The target is an M67 family peptidase from Chloroflexota.

Target sequence: MNIRSSRKLTISSKQIEEMRRHVEDCYPEEGCGILGGFNDRVEWVIPVTNMLHSATRFRMDPQEQVDAFFKIEEAGGKLIGIYHSHPSGPEIPSDSDVRASALPEAIHIIWNPLDEDWKFQAYWIDPAMGFVPVEISVHGP

Starting binder sequence: MSPEVRRELAKEFERLQEIAEEEGITVVEVIEDFIETIEDYPFPDELRELFGRILGALARRRR

Here is the predicted structure of the unmutated complex.
């Protein structure tokens, strides 16, 4: 059973701003990054280069990805998830996002532009099972 | 870790991610199978240890 609807991803306002700034800076290309921490609490937001430089697809630079995993491992943490942006939508994971997810039970945060701002949604993605929305709990800095 | 080993690790990890995507399974499953089944593949000992550490950060095994 891979449903996580009763659990919450805990993240700070500062971490949200770090993601927002990064995906804004990448626009109109997809931005992406890695979320590490403990249990359901994010401790590290690690921006990663999208090596495709594409507005509709992303693939994390493999060296930066591996470096992020070592940073997390050395701190005693775990990968919690990833984030990326969909500059033209949709607000849900694409078929390729689901297939490209190498990390079952990982949480994915999808960022979309909204007029003069940005919004995000969180999903649990499993290549075999699809995706399920995840609630985000935001705490102060 | 030498720059050469770090580059080779990233190259191999990317390859394993591609396999996971094609097979519709997790990269953790691919790494575990890779380590178990390719004992005669000429990997540097450092590379095997580094994949073990990556598994440490990624493993999501649930009871």
């Amino acid at each position: 059973m891979n449903i996580r609807s009763s659990r919450k991803l805990t993240i700070s306002s500062k971490q949200i701003e770090e993601m927002r700034r990064h995906v804004e800076d990448c626009y109109p290309e997809e931005g992406c990054g890695i979320l590490g921490g403990f249990n359901d609490r994010v401790e590290w937001v690690i921006p990663v280069t999208n090596m495709l430089h594409s507005a509709t697809r992303f693939r994390m630079d493999p060296q930066e990805q591996v470096d992020a995993f070592f940073k997390i491992e050395e701190a005693g943490g775990k990968l919690i998830g990833i984030y990326h942006s969909h500059p033209s939508g949709p607000e849900i994971p694409s078929d390729s996002d689901v297939r490209a997810s190498a990390l079952p039970e990982a949480i994915h945060i999808i960022w979309n532009p909204l007029d003069e701002d940005w919004k995000f949604q969180a999903y649990w993605i499993d290549p075999a099972m699809g995706f399920v929305p995840v609630e985000i709990s935001v705490h102060g800095p | 870790m030498s720059p050469e080993v770090r580059r080779e690790l990233a190259k191999e990890f990317e390859r394993l991610q591609e396999i996971a995507e094609e097979e519709g399974i997790t990269v953790v499953e691919v790494i575990e199978d890779f380590i178990e089944t390719i004992e005669d593949y000429p990997f540097p000992d450092e590379l095997r240890e580094l994949f073990g550490r990556i598994l440490g950060a990624l493993a999501r095994r649930r009871r």

All structures and shifts in binding described here were predicted by a computational model, not measured.

## Design 1: position 60

R60->S, in the binder's tail after helix 3, gave a much lower predicted affinity than the starting design, the initial reference. Arginine had hydrogen-bonded to the backbone of target L79, whereas serine made no steady contact. The binder also shifted, and its Q17 lost a hydrogen bond to target Q65. The long side chain probably helped anchor the tail.

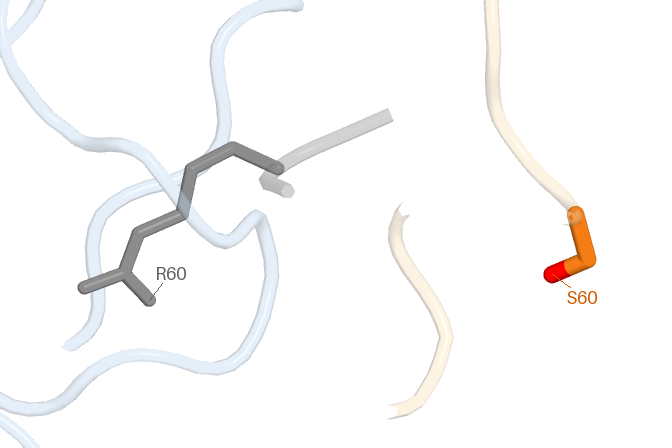
R60->S, with the old binder overlaid on the new pose, the old side chain gray and the new one orange; target residues, blue in close-ups, are too distant to appear. Here and below, any dashes link polar atoms that lie close in one sampled model; the text goes by what most predictions agree on, which may be fewer bonds.

## Design 2: positions 54 and 57

With I54->V and A57->E in helix 3, the binder was predicted to bind far more weakly. I54 had rested against target V66 and F70, and A57 against target F69 and E73. The variant could not be placed reliably. Glutamate may have been unwelcome between a nonpolar ring and another acid, though the shorter valine could also have contributed.

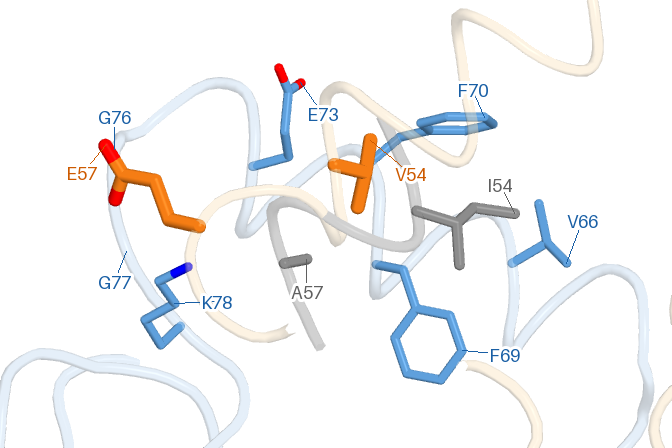
I54->V and A57->E, overlaid on the earlier pose beside target V66, F69, F70 and E73.

## Design 3: positions 60 and 62

The tail changes R60->V and R62->D were predicted to be very damaging, and the model found no convincing binding arrangement. Binder R62 had made no lasting contact, but valine could not reproduce the hydrogen bond from R60 to target L79. Together with design 1, this suggested that R60 mattered.

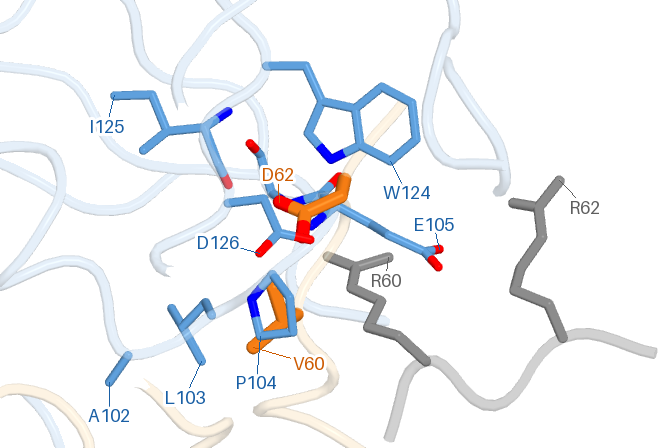
R60->V and R62->D, overlaid on the earlier pose near target L103, P104, E105 and W124.

## Design 4: positions 50 and 57

Predicted affinity was higher with L50->Y and A57->I. Tyrosine lay against target F70 as leucine had. Isoleucine kept alanine's contacts with target F69 and E73 and its backbone hydrogen bond to target L79. Elsewhere, binder I54 traded target V66 for F69, binder E18 gained a salt bridge to target R59, and binder R53 lost one to target E74.

The larger side chains plausibly covered more of the target's aromatic surface, although neither change was tested alone. This design became the reference.

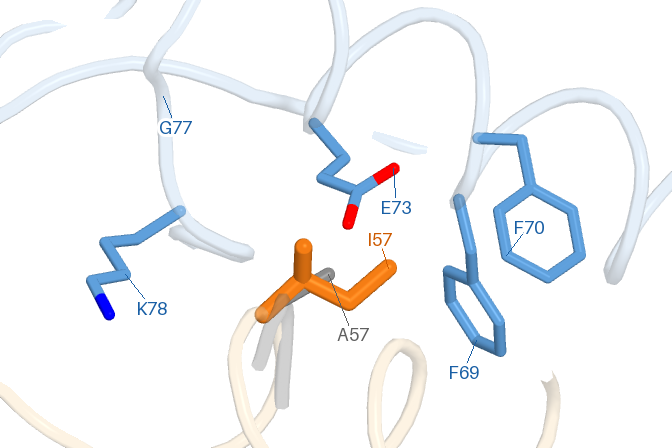
A57->I beside target F69, F70, E73 and K78.

## Design 5: position 54

I54->W alone sharply lowered predicted affinity. Isoleucine had sat against target F69 and F70, while the tryptophan variant had no dependable pose. A nonpolar site still has a size limit, and the rigid double ring probably left helix 3 unable to lie close to the target.

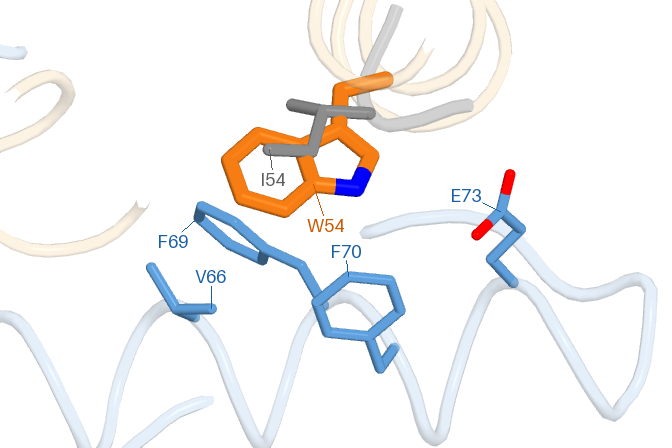
I54->W among target V66, F69, F70 and E73.

## Design 6: positions 13, 17, 59 and 61

The binder carrying F13->V, Q17->E, A59->H and R61->N was predicted to bind more weakly. In helix 1, F13 had spanned target Q65, V66 and F69, but valine reached only V66. Binder E17 hydrogen-bonded to target Q65, which glutamine had only grazed in the reference, and both tail positions stayed peripheral. Losing the ring's broad coverage was the likeliest cost, though this was not isolated.

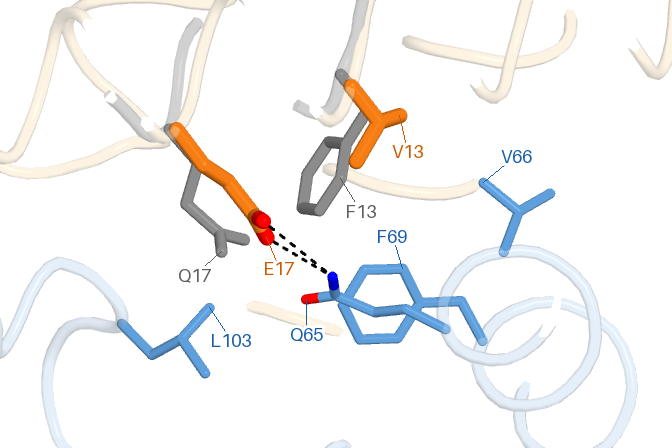
F13->V and Q17->E near target Q65, V66 and F69.

## Design 7: position 57

I57->V was predicted to be advantageous. Valine kept the contacts with target F69 and E73 and the backbone bond to L79, and now also nestled against target I72, K78 and L79. Binder I54 regained target V66. Removing one carbon thus broadened the contact, probably by letting the helix settle closer. This design became the reference.

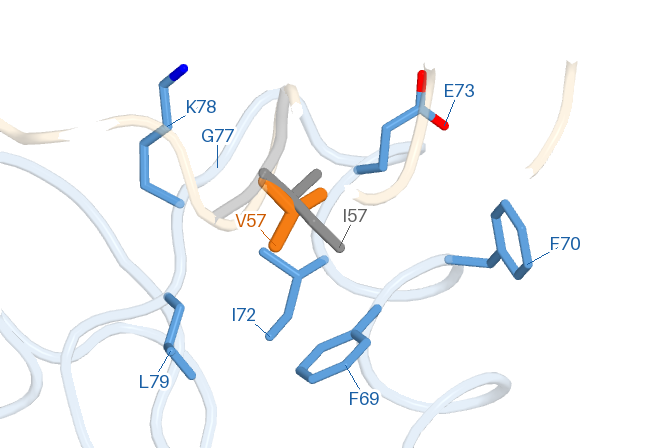
I57->V surrounded by target F69, I72, E73, K78 and L79.

## Design 8: positions 13, 56, 59 and 62

Together, F13->Y, G56->R, A59->S and R62->Y raised predicted affinity. Y13 preserved the aromatic coverage of target Q65, V66 and F69. R56 kept glycine's backbone hydrogen bond to target K78 and added a salt bridge to target E73. Y62 gained a backbone hydrogen bond to that same lysine, which S59, like alanine, only brushed.

The new polar links may have secured the end of helix 3, but no single change could be credited. All were carried into the new reference.

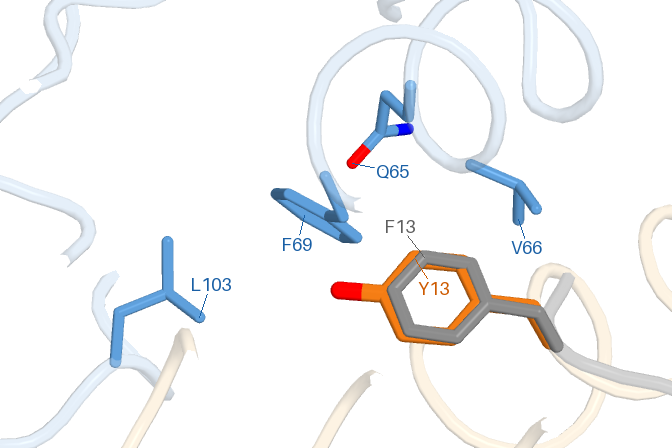
F13->Y against target Q65, V66 and F69.

## Design 9: positions 6 and 28

A large drop in predicted affinity followed R6->M and V28->S, and the binder's placement became uncertain. R6, in helix 1, had lain against target Q63 and formed a salt bridge with target D67, which uncharged methionine could not do. V28, in helix 2, had scarcely met target A102, although serine there might have destabilized the helix.

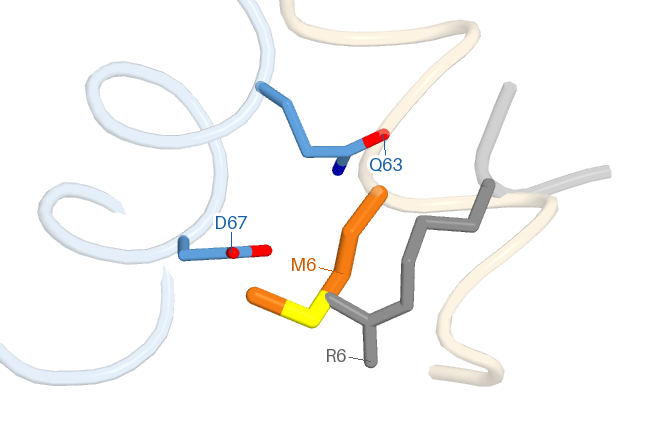
R6->M, overlaid on the earlier pose beside target Q63 and D67.

## Design 10: positions 6, 14, 53 and 56

R6->N, E14->K, R53->L and R56->N were predicted to be severely damaging, leaving no trustworthy pose. The arginines had paired with target acids: R6 with D67, R53 with E73 and E74, and R56 with E73. Binder E14 had rested on target P62. Removing so much positive charge opposite an acidic helix was a plausible cause, but the individual costs were unknown.

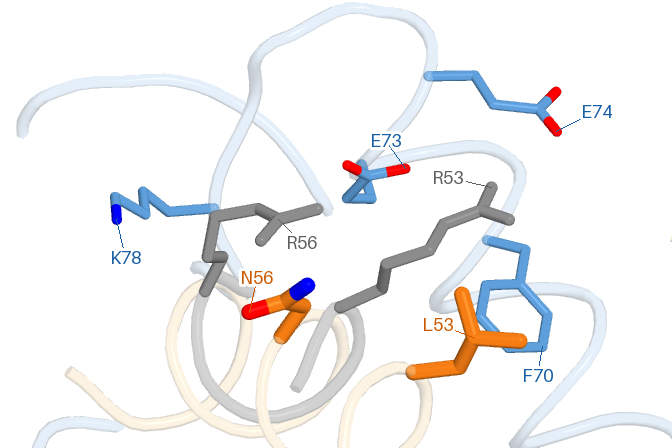
R56->N and R53->L, overlaid on the earlier pose near target F70, E73, E74 and K78.

## Design 11: positions 18 and 53

E18->R with R53->Y was predicted to be tolerated, with affinity about level with the reference. Position 18 exchanged a salt bridge to target R59 for a nearby like charge. Y53 gave up the bridges to target E73 and E74 but still lay against F70 and E73. Those ion pairs therefore seemed dispensable here, perhaps because the ring's packing compensated.

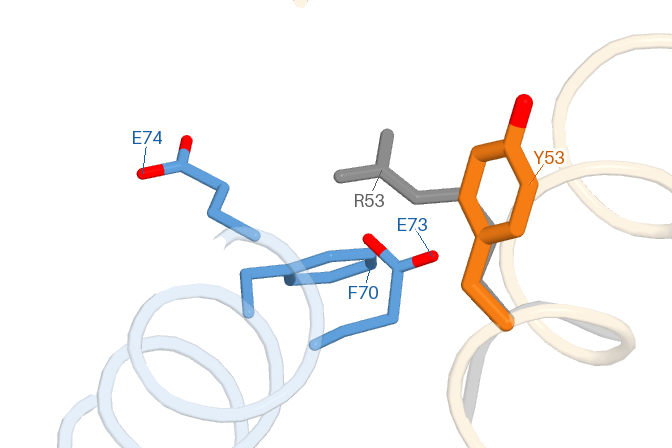
R53->Y beside target F70, E73 and E74.

## Design 12: position 7

Predicted affinity was essentially unchanged by R7->A in binder helix 1. Both side chains only skimmed target Q63. Unlike its neighbor R6, this arginine had no salt bridge to the target to lose, and alanine suits a helix well.

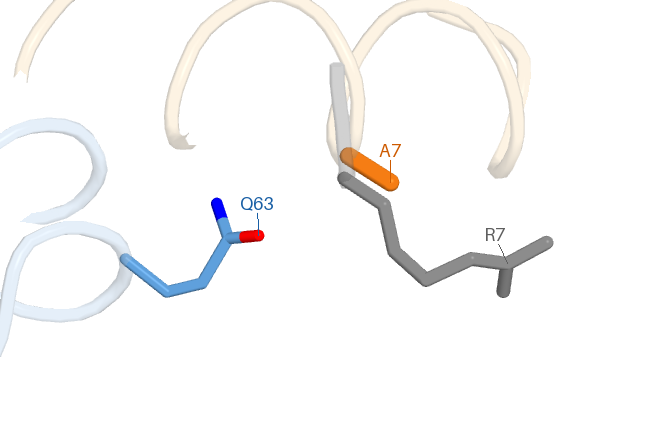
R7->A near target Q63.

## Design 13: positions 6, 9, 10 and 53

With R6->Y, L9->F, A10->P and R53->N, predicted binding was far weaker, and no credible complex emerged. L9 had fitted against target V66 and F70, and A10 against target Q63. Proline, lacking a backbone NH, may have distorted helix 1. Crowding at position 9 or the loss of the contacts made by R6 and R53 could also have contributed.

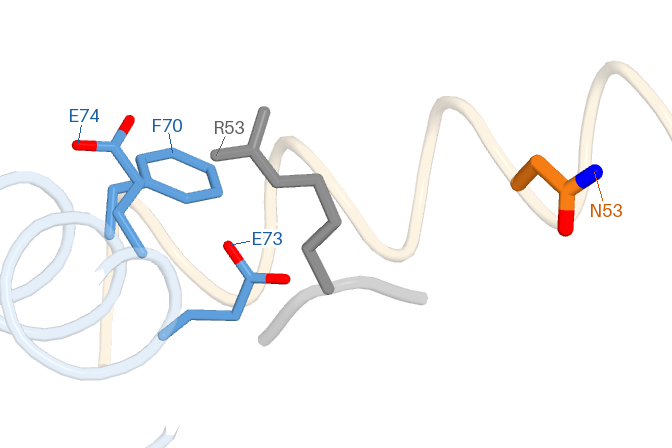
R53->N, overlaid on the earlier pose beside target F70, E73 and E74.

## Design 14: positions 18, 20, 28 and 59

The combination of E18->S, A20->Y, V28->M and S59->T was predicted to bind much more weakly. Position 18 lost its bridge to target R59. Y20 pressed against target A102, M28 reached target P104, and T59 made a backbone hydrogen bond to target K78, all replacing glancing contacts. Meanwhile, binder E21 left target A100 and Y62 lost its bond to target K78. These mixed gains and losses did not explain so large a drop.

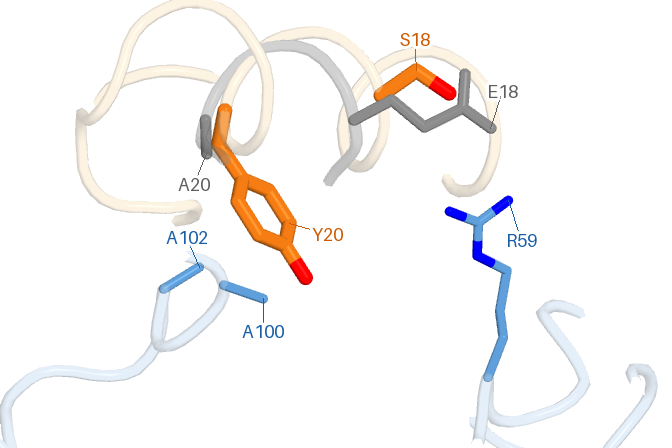
A20->Y and E18->S near target R59, A100 and A102.

## Design 15: position 18

E18->H left predicted affinity about the same. Histidine made only faint contact with target R59, where glutamate had formed a salt bridge. This single change supported the hint from design 11 that the bridge added little, as is common for ion pairs exposed to water.

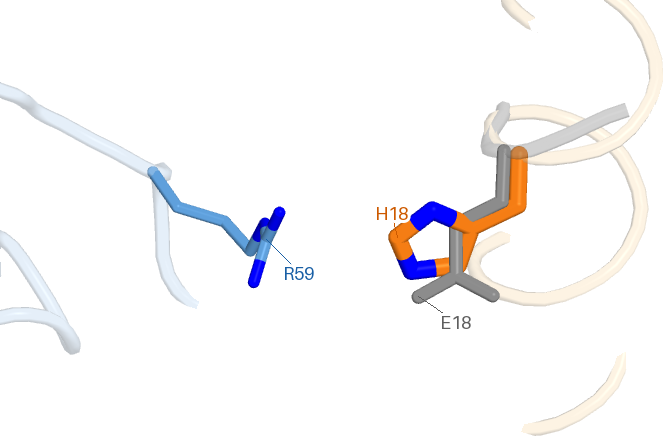
E18->H beside target R59.

## Design 16: positions 6, 27, 53 and 58

Predicted affinity fell steeply with R6->L, V27->Y, R53->F and L58->A, and the pose was unresolved. V27 had sat against target A102 and L103, with a backbone hydrogen bond to A102, and tyrosine may have crowded that spot. Alanine was probably too short to replace L58 against target F69, L79 and L103. R6 lost its charge again, while design 11 made an aromatic residue at 53 a less likely culprit.

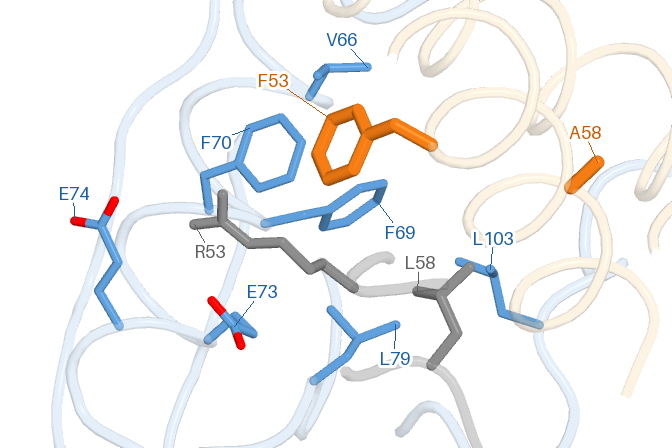
R53->F and L58->A, overlaid on the earlier pose near target F69, F70, E73, L79 and L103.

## The resulting binder

Design 8 was the best overall, with a confidently modelled interface and a much higher predicted affinity than the start. It carried F13->Y, L50->Y, G56->R, A57->V, A59->S and R62->Y.

Final binder sequence: MSPEVRRELAKEYERLQEIAEEEGITVVEVIEDFIETIEDYPFPDELREYFGRILRVLSRRYR

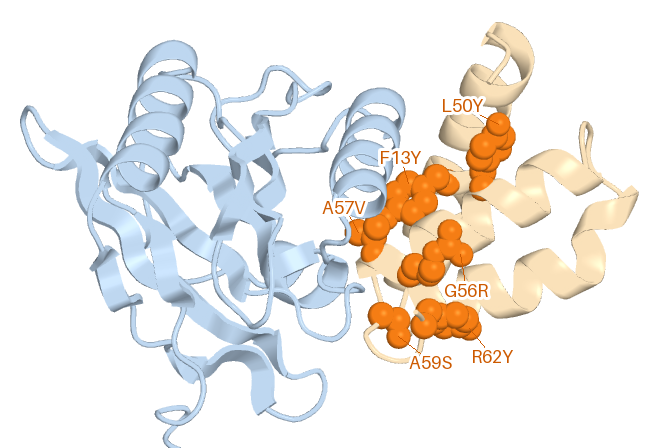
The final complex, with the target pale blue, the binder pale orange and side chains that differ from the start shown as orange spheres.

## What this target wants

The predictions favored close nonpolar packing around target V66, F69 and F70, extending to L79 and L103. On the binder, this meant an aromatic ring at 13, aliphatic side chains at 9, 27, 54 and 58, and tyrosine at 50, though most of these were never changed alone. The clearest evidence concerned size: valine beat isoleucine at 57, and isoleucine far outdid tryptophan at 54.

Around this core, the predictions favored backbone hydrogen bonds to target K78, L79 and A102, and arginines facing acids. Binder R60, which bridged to target D40 and E105 in the final model, had the most direct support. R6 also looked worth keeping, although its replacements always came with other changes, and R56 arrived in a favorable group. Positions 7 and 18 were permissive, and 53 accepted tyrosine alongside a second change.

The predictions argued against excess bulk at 54, shortening R60 and stripping several arginines at once. Less certainly, they disfavored shrinking 13 or 58, an acid at 57, and proline within helix 1.